Side-chain requirements of a minibinder against a Brassica transposase-associated domain

The binder covers a mostly helical surface on a transposase-associated domain-containing protein from Brassica. One stretch of this surface is polar and charged, another presents tryptophan and tyrosine rings, and an adjoining loop offers leucines and exposed backbone.

The target sequence is: MSSSNYYHSWIDRTHLDPNTRLLTEEYQRGITEFMGLVQRQPEAKTGMLRCTCSNCKNRKIIKEWDVWTHLYLNGFTRSYKIWYHHGETDY

The starting design, a 92-residue minibinder, is: NLKKKLKKLEKKEEKLIKVLMSLFSLQKEKFSIRDILKKMLKKNKKGSPKSKKIISSLNRMRIILNIAIIYVMLEMVKIKKEIKKVEKKIKQ

The predicted pose of the binder on its target:
């Protein structure tokens, strides 16, 4: 069991491979893990989710598919390691 | 006319959203299957040739899914911009 999952350390790494311009495997898995957590929260019933991409910075509530798109294209807000706004706790 | 064009663009956007959500669902299943297989290989400490072939195929599929997802996302960005442009013209 890796303690790095508590901090989502993959957020600090480059989200795009500079050679392929595709998401790294680690980042792709990380986004999938995040969206799985968010989809399990009660507010997901509305289809509107708080977007934590580097541009929205947890300040916009937008449609689920737009959150996927923003995270894929822009990456995560780097300071957002514990997903407090999305139902995660650090204990 | 502009209203007809808007409706056509909105239908195209709806189709792209459905494709995108299907691709994300497939991606989630592939990671789950790959994690299960990796745990099975670790537990047995031997590599079945069949299991290794499946893991390799899933890795190749991850790359294909990555490309497909980005392509659909870029098309959605184009469609959203076009919808906004048409909506602005209608309000004039």
């Amino acid at each position: 069991m890796s303690s790095s999952n508590y901090y989502h350390s993959w957020i600090d790494r480059t989200h795009l491979d500079p050679n392929t311009r595709l998401l790294t495997e680690e980042y792709q898995r990380g986004i999938t893990e995040f969206m799985g957590l968010v989809q399990r929260q009660p507010e997901a019933k509305t289809g509107m989710l708080r977007c934590t991409c580097s541009n929205c910075k947890n300040r916009k509530i937008i449609k689920e598919w737009d959150v996927w798109t923003h995270l894929y294209l822009n990456g995560f807000t780097r300071s957002y390691k514990i997903w407090y706004h999305h139902g995660e706790t650090d204990y | 006319n502009l209203k007809k064009k808007l409706k056509k663009l909105e239908k195209k956007e709806e189709k792209l959203i459905k494709v995108l959500m299907s691709l994300f669902s497939l991606q989630k299943e592939k990671f789950s299957i790959r994690d299960i297989l990796k745990k099975m290989l670790k537990k047995n400490k031997k590599g079945s040739p069949k299991s290794k072939k499946i893991i390799s195929s899933l890795n190749r599929m991850r790359i294909i899914l990555n490309i497909a997802i980005i392509y659909v996302m870029l098309e959605m960005v184009k469609i959203k911009k076009e919808i906004k442009k048409v909506e602005k013209k209608i309000k004039q």

All structures and mutational effects described here come from computation, and none from experiment. At the outset, the binder's first helix lays Ile17, Met21 and Phe24 against the target's aromatic residues and Phe31 against its polar stretch. The second helix reaches the target loop through Asn66 and the aromatic patch through Met73. Each mutant is built on, and compared with, the best design so far, termed the baseline.

The mutant F24R/F31E/R62E is classed as affinity-reducing by prediction. In the baseline, Phe24 rests on target Trp68 and Tyr72, Phe31 covers the polar stretch, and Arg62 forms a salt bridge with target Glu25. The mutant cannot be placed reliably, but replacing both rings with charges and setting an acid beside Glu25 could each be costly.

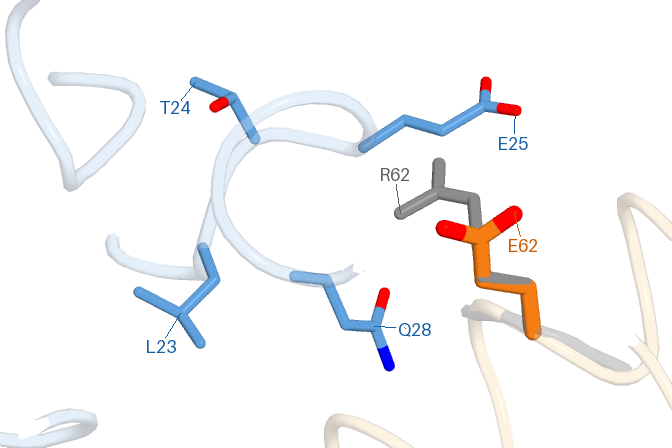
R62E is overlaid on the earlier pose near target Leu23, Glu25 and Gln28, with the old side chain gray, the new one orange and target residues blue. Only one of the repeated predictions is pictured each time, with dashes for its possible hydrogen bonds; some don't hold up in repeat predictions, and the text doesn't count them.

The predicted affinity of F24Q/F31L/I69L is lower than that of the baseline. The same two rings are removed, along with Ile69, which lies against target Tyr72. No dependable pose emerges, although the result suggests that this packing is sensitive even to uncharged replacements.

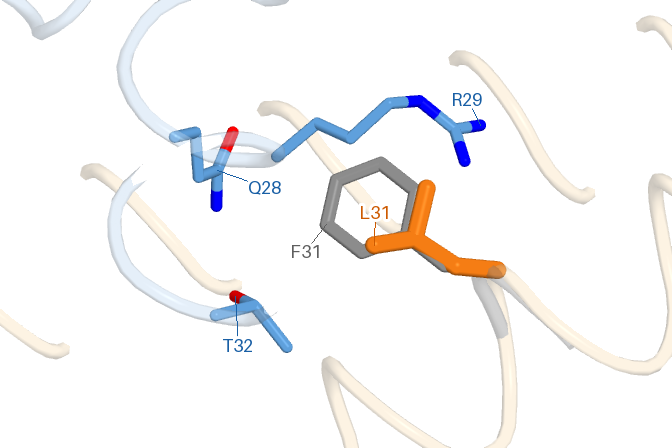
F31L is superimposed on the earlier pose beside target Gln28, Arg29 and Thr32.

L74K is modelled to bind far more strongly and becomes the baseline. Leu74, on the second helix, has no persistent target contact, and lysine only grazes target Leu73. Elsewhere, binder Leu20 and Phe24 gain packing on target Trp65, while binder Gln27 and Lys28 lose contact with target Thr32. Lysine may suit a partly exposed site better, but the contacts do not explain so large a gain.

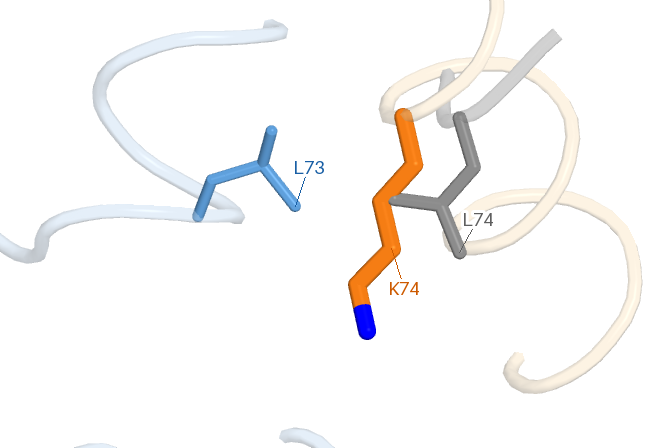
L74K is shown with target Leu73.

Prediction classes R34N/R62L/I63V as strongly affinity-reducing. Asn34 gives up the salt bridge to target Glu25, and Leu62 loses the hydrogen bonds that arginine makes to target Gln28 and the backbone of Leu23. Position 63 skims target Leu22 with either side chain, so the lost polar contacts are the likelier cause.

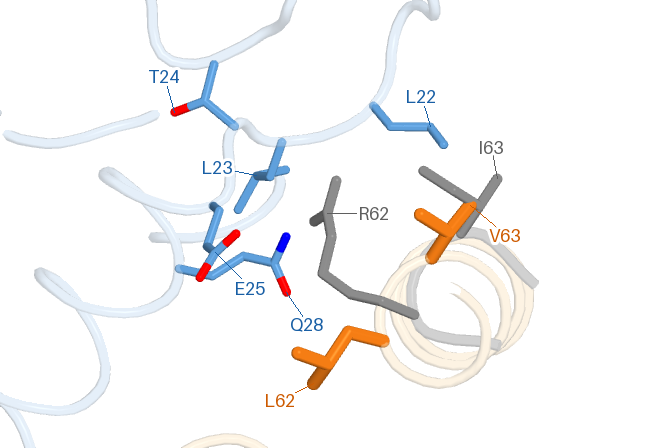
R62L and I63V are shown with target Leu22 through Glu25 and Gln28.

I17V/R34K/I63L appears to have a higher computed affinity than the baseline, and all three mutations are carried forward. Val17 still packs against target Trp65, and Leu63 sits more fully on target Leu22. Lys34 keeps the salt bridge to target Glu25 without arginine's close approach to the like-charged target Arg29. Reduced repulsion and closer packing are both plausible, but their effects cannot be separated.

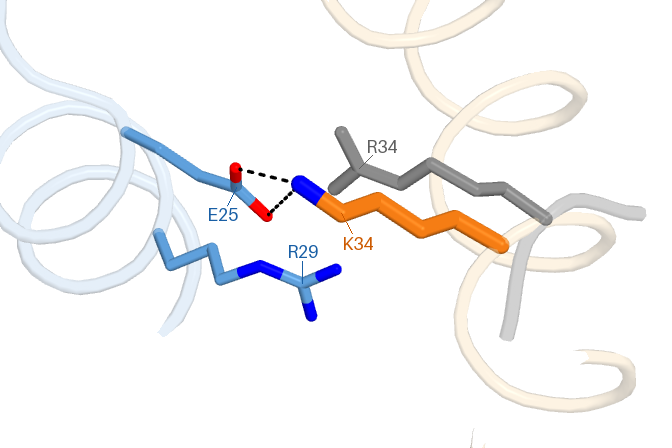
R34K is shown with target Glu25 and Arg29.

S22T/F24M/Q27I is expected to bind more strongly than the baseline, which it replaces. Thr22, like the serine before it, makes no lasting target contact. Met24 retains packing on target Trp68 and Tyr72 while leaving Trp65, and Ile27 settles against target Gln28, which the old glutamine scarcely reaches. Binder Met21 also shifts from target Trp65 to Trp68, and binder Met76 takes up Trp65, suggesting a better shared fit around the rings.

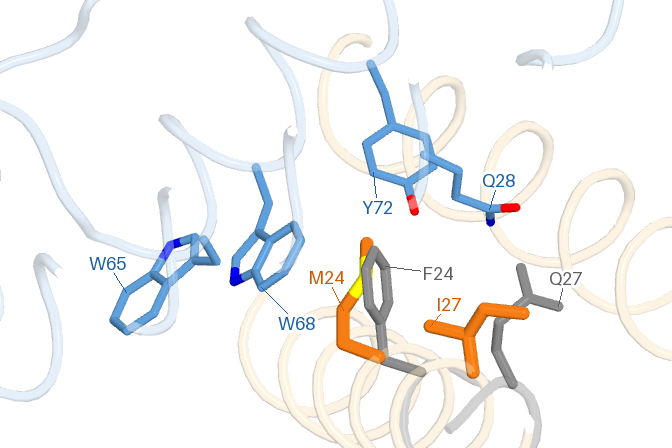
F24M and Q27I appear with target Gln28, Trp65, Trp68 and Tyr72.

The reversion M24F falls in the affinity-reducing class of predictions. Phenylalanine meets target Trp68 and Tyr72 just as methionine does, but binder Met21 loses its contact with Trp68. This single mutation shows that methionine is preferred in the present background, perhaps because its flexible chain leaves room for its neighbour.

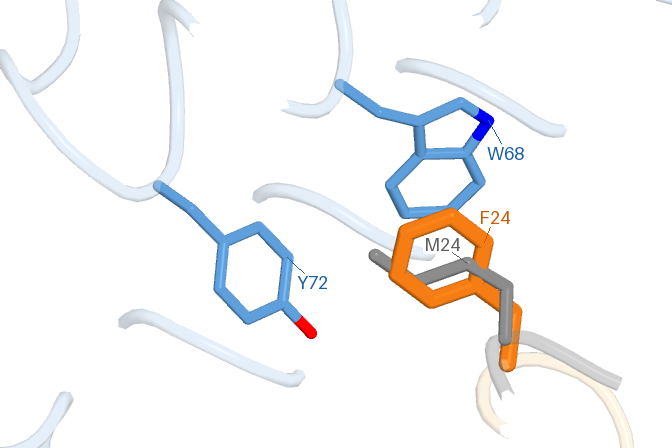
M24F is shown against target Trp68 and Tyr72.

For N66Y, modelled affinity is far below that of the baseline. Asn66 packs against target Leu22 and hydrogen-bonds to the backbone of target Leu23, whereas the mutant has no trustworthy pose. A bulky ring probably cannot reproduce the fit of a short amide against this loop.

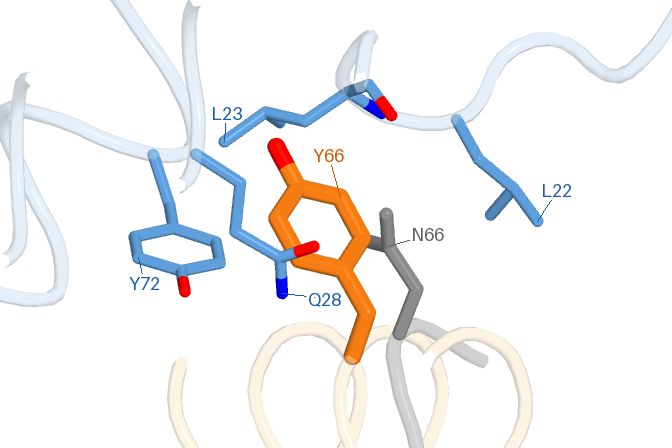
N66Y is overlaid on the earlier pose with target Leu22, Leu23, Gln28 and Tyr72.

M24I/N66F/M73L is predicted to bind far less strongly, and its position on the target is unresolved. Phenylalanine cannot supply the side-chain hydrogen bond of Asn66, and branched residues replace two methionines that lie on target Trp68 and Tyr72. Given N66Y, the change at position 66 may be enough to account for the loss.

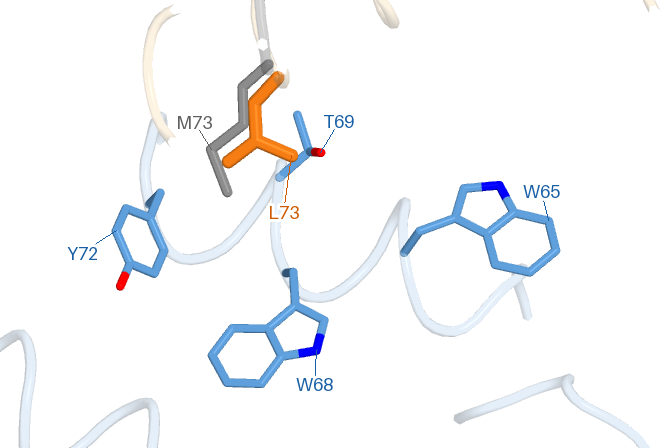
M73L is superimposed on the earlier pose among target Trp65, Trp68, Thr69 and Tyr72.

F31N/N66F/M73W is computed to be strongly affinity-reducing. It removes both the Phe31 ring from the polar stretch and the Asn66 amide from the loop, and puts a large indole where Met73 fits against target Trp68, Thr69 and Tyr72. Without a reliable pose, crowding at that site remains conjecture.

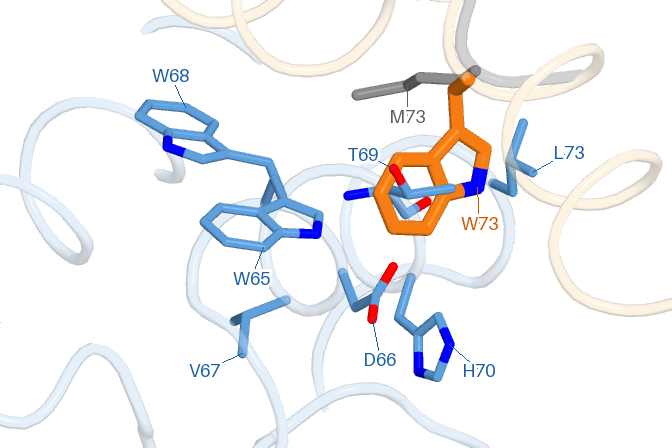
M73W is laid onto the earlier pose near target Trp65, Trp68, Thr69 and Leu73.

The expected affinity of L20I/F31M/V77G is far lower than the baseline's, and no convincing complex emerges. Leu20 and Val77 touch the target only lightly, whereas Phe31 spans target Glu25, Gln28 and Arg29. Methionine may cover that surface less well, and glycine may destabilize the second helix.

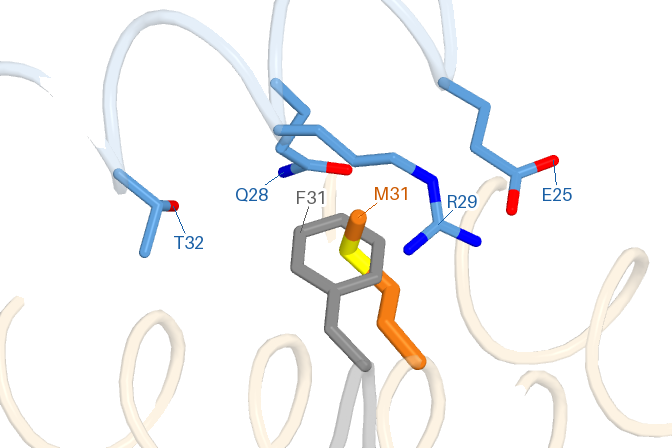
F31M is shown with target Glu25, Gln28, Arg29 and Thr32.

E13Y/M24F/M76G binds less strongly than the baseline in the prediction. Tyr13 improves on glutamate's marginal contact, packing against target Trp65 and hydrogen-bonding to target Asp66, but Gly76 abandons Trp65. Phe24 keeps the aromatic partners of methionine, and binder Met21 again loses target Trp68. Any benefit from tyrosine seems to be outweighed by the accompanying mutations.

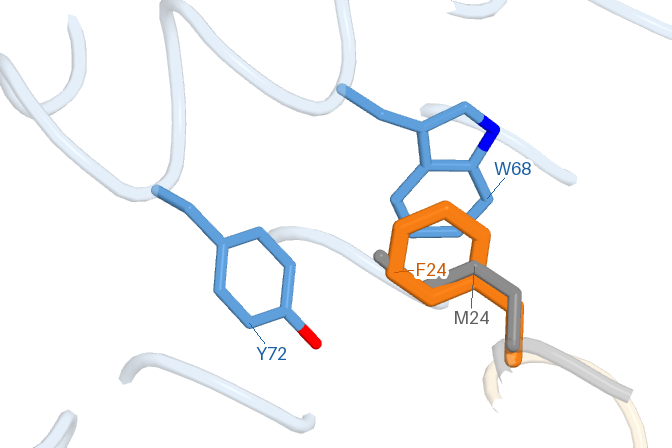
The M24F mutation of this mutant appears beside target Trp68 and Tyr72.

The predicted classification of F31R/N66I/M73V is strongly affinity-reducing, with no well-defined pose. Arg31 would bring positive charge to where phenylalanine lies on target Arg29, Ile66 lacks the amide that bonds to the loop, and Val73 has less reach than methionine toward the target's rings. Any of these could contribute.

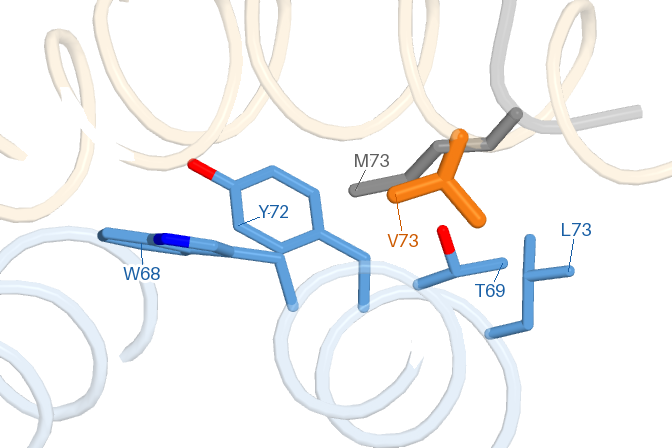
M73V is overlaid on the earlier pose with target Trp68, Thr69, Tyr72 and Leu73.

M73S has a lower computed affinity than the baseline. Serine keeps contact with target Thr69 and meets target Leu73, but loses methionine's packing on Trp68 and Tyr72. Binder Met21 also loses target Trp68, and binder Met24 loses target Tyr72, which suggests that Met73 supports the surrounding hydrophobic cluster.

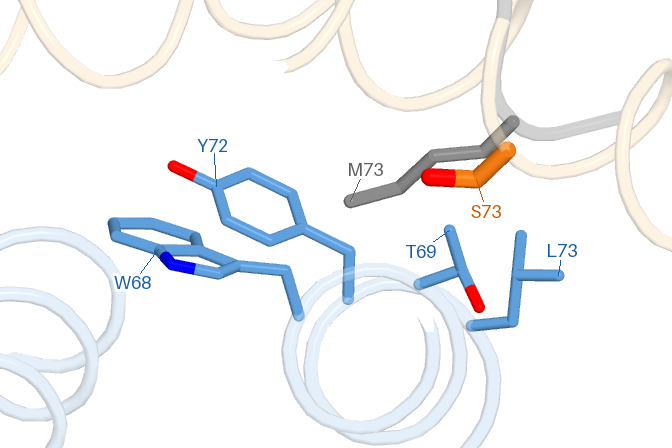
M73S is shown among target Trp68, Thr69, Tyr72 and Leu73.

Binding by M21A/K34F/L63M is modelled as far weaker. Ala21 contacts target Trp65 in place of Trp68, Phe34 cannot form the salt bridge to target Glu25, and position 63 trades a glancing contact with target Leu22 for packing on target Thr20. Added contacts from binder Leu20 and Met24 to target Trp65 apparently fail to compensate.

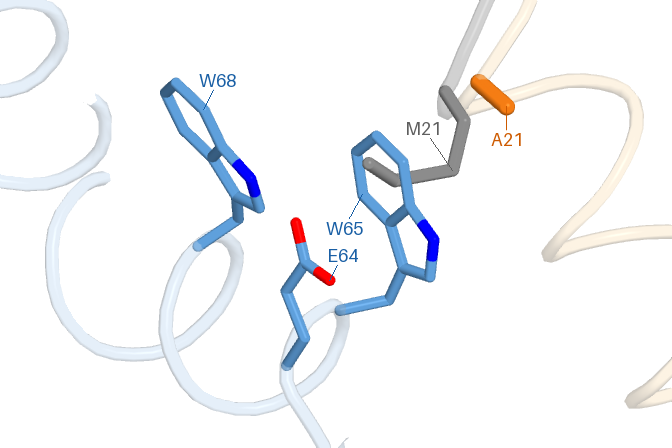
M21A is shown with target Glu64, Trp65 and Trp68.

K34Y/M73Q/M76I is classed by prediction as strongly affinity-reducing and cannot be positioned with confidence. Tyrosine removes the charge paired with target Glu25, glutamine brings a polar amide to the aromatic patch, and isoleucine replaces the methionine on target Trp65. Charge pairing and hydrophobic packing may therefore suffer together.

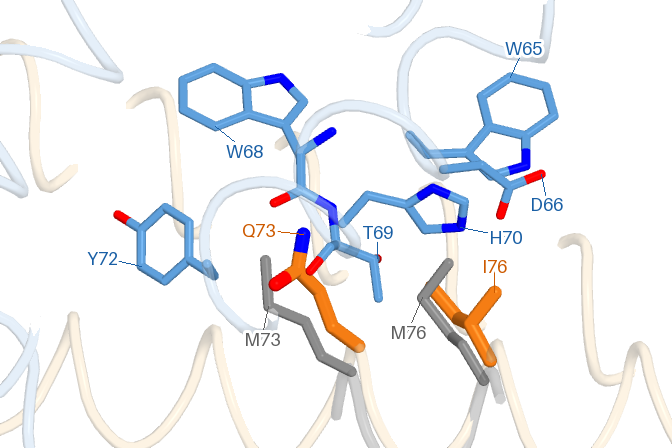
M73Q and M76I are laid onto the earlier pose near target Trp65, Trp68, Thr69 and Tyr72.

Relative to the baseline, the modelled affinity of F31E is lower. Glutamate still lies against target Arg29, but it loses the ring's packing on target Glu25 and Gln28 and places a negative charge close to Glu25. Lost coverage and repulsion are both likely to matter.

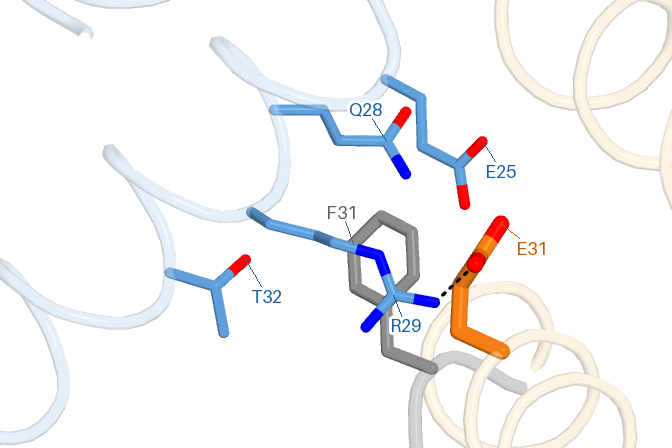
F31E appears with target Glu25, Gln28, Arg29 and Thr32.

M21N/D35S/V77R is expected to bind far less strongly than the baseline. It replaces the methionine on target Trp68, removes the acid paired with target Arg29, and introduces a long, charged side chain where valine just brushes target Thr69 and Leu73. No reliable pose is available to distinguish among these possible causes.

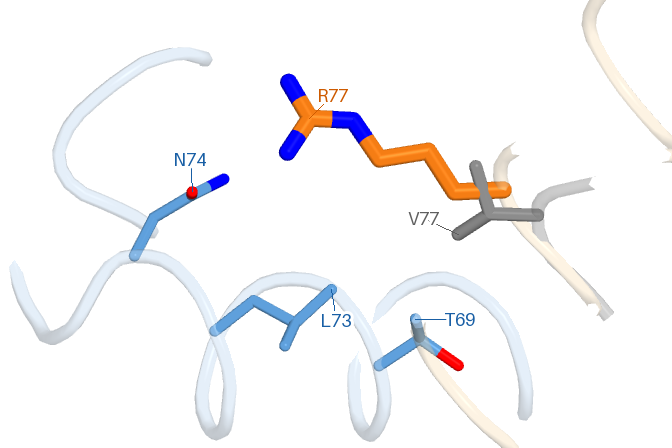
V77R is superimposed on the earlier pose beside target Thr69, Leu73 and Asn74.

The best design overall combines L74K, I17V/R34K/I63L and S22T/F24M/Q27I. Its interface is modelled with confidence, and it is predicted to bind far more strongly than the starting design.

Its sequence is: NLKKKLKKLEKKEEKLVKVLMTLMSLIKEKFSIKDILKKMLKKNKKGSPKSKKIISSLNRMRLILNIAIIYVMKEMVKIKKEIKKVEKKIKQ

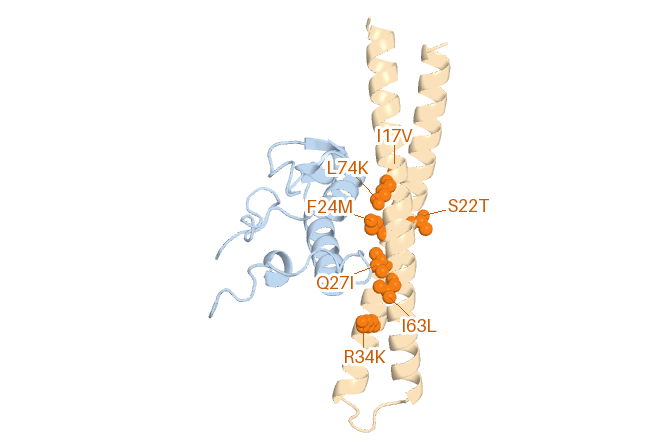
The final complex shows the target in pale blue and the binder in pale orange, with side chains that differ from the start as orange spheres.

Over the target's Trp65, Trp68 and Tyr72, the predictions favor long, flexible hydrophobic side chains. Binder Met21, Met24, Met73 and Met76 provide them, flanked by Val17, Ile69 and Ile70. Single mutations support methionine over phenylalanine at position 24 and over serine at 73. At the edge of this patch, position 74 strongly favors lysine over leucine, despite little direct contact.

At the target loop, the predictions favor hydrogen-bond donors for the Leu23 backbone, namely the compact binder Asn66 and the longer Arg62, which also bonds to target Gln28. Along the polar stretch they favor packing by binder Ile27 and Phe31 together with complementary charges, Lys34 facing target Glu25 and Asp35 facing target Arg29. The changes most clearly to avoid are a bulky ring at position 66, an acid at 31 and a small polar residue at 73. Removing the salt bridges, replacing Arg62 or placing glycine in the second helix also appears unfavorable, although that evidence comes only from combined mutations.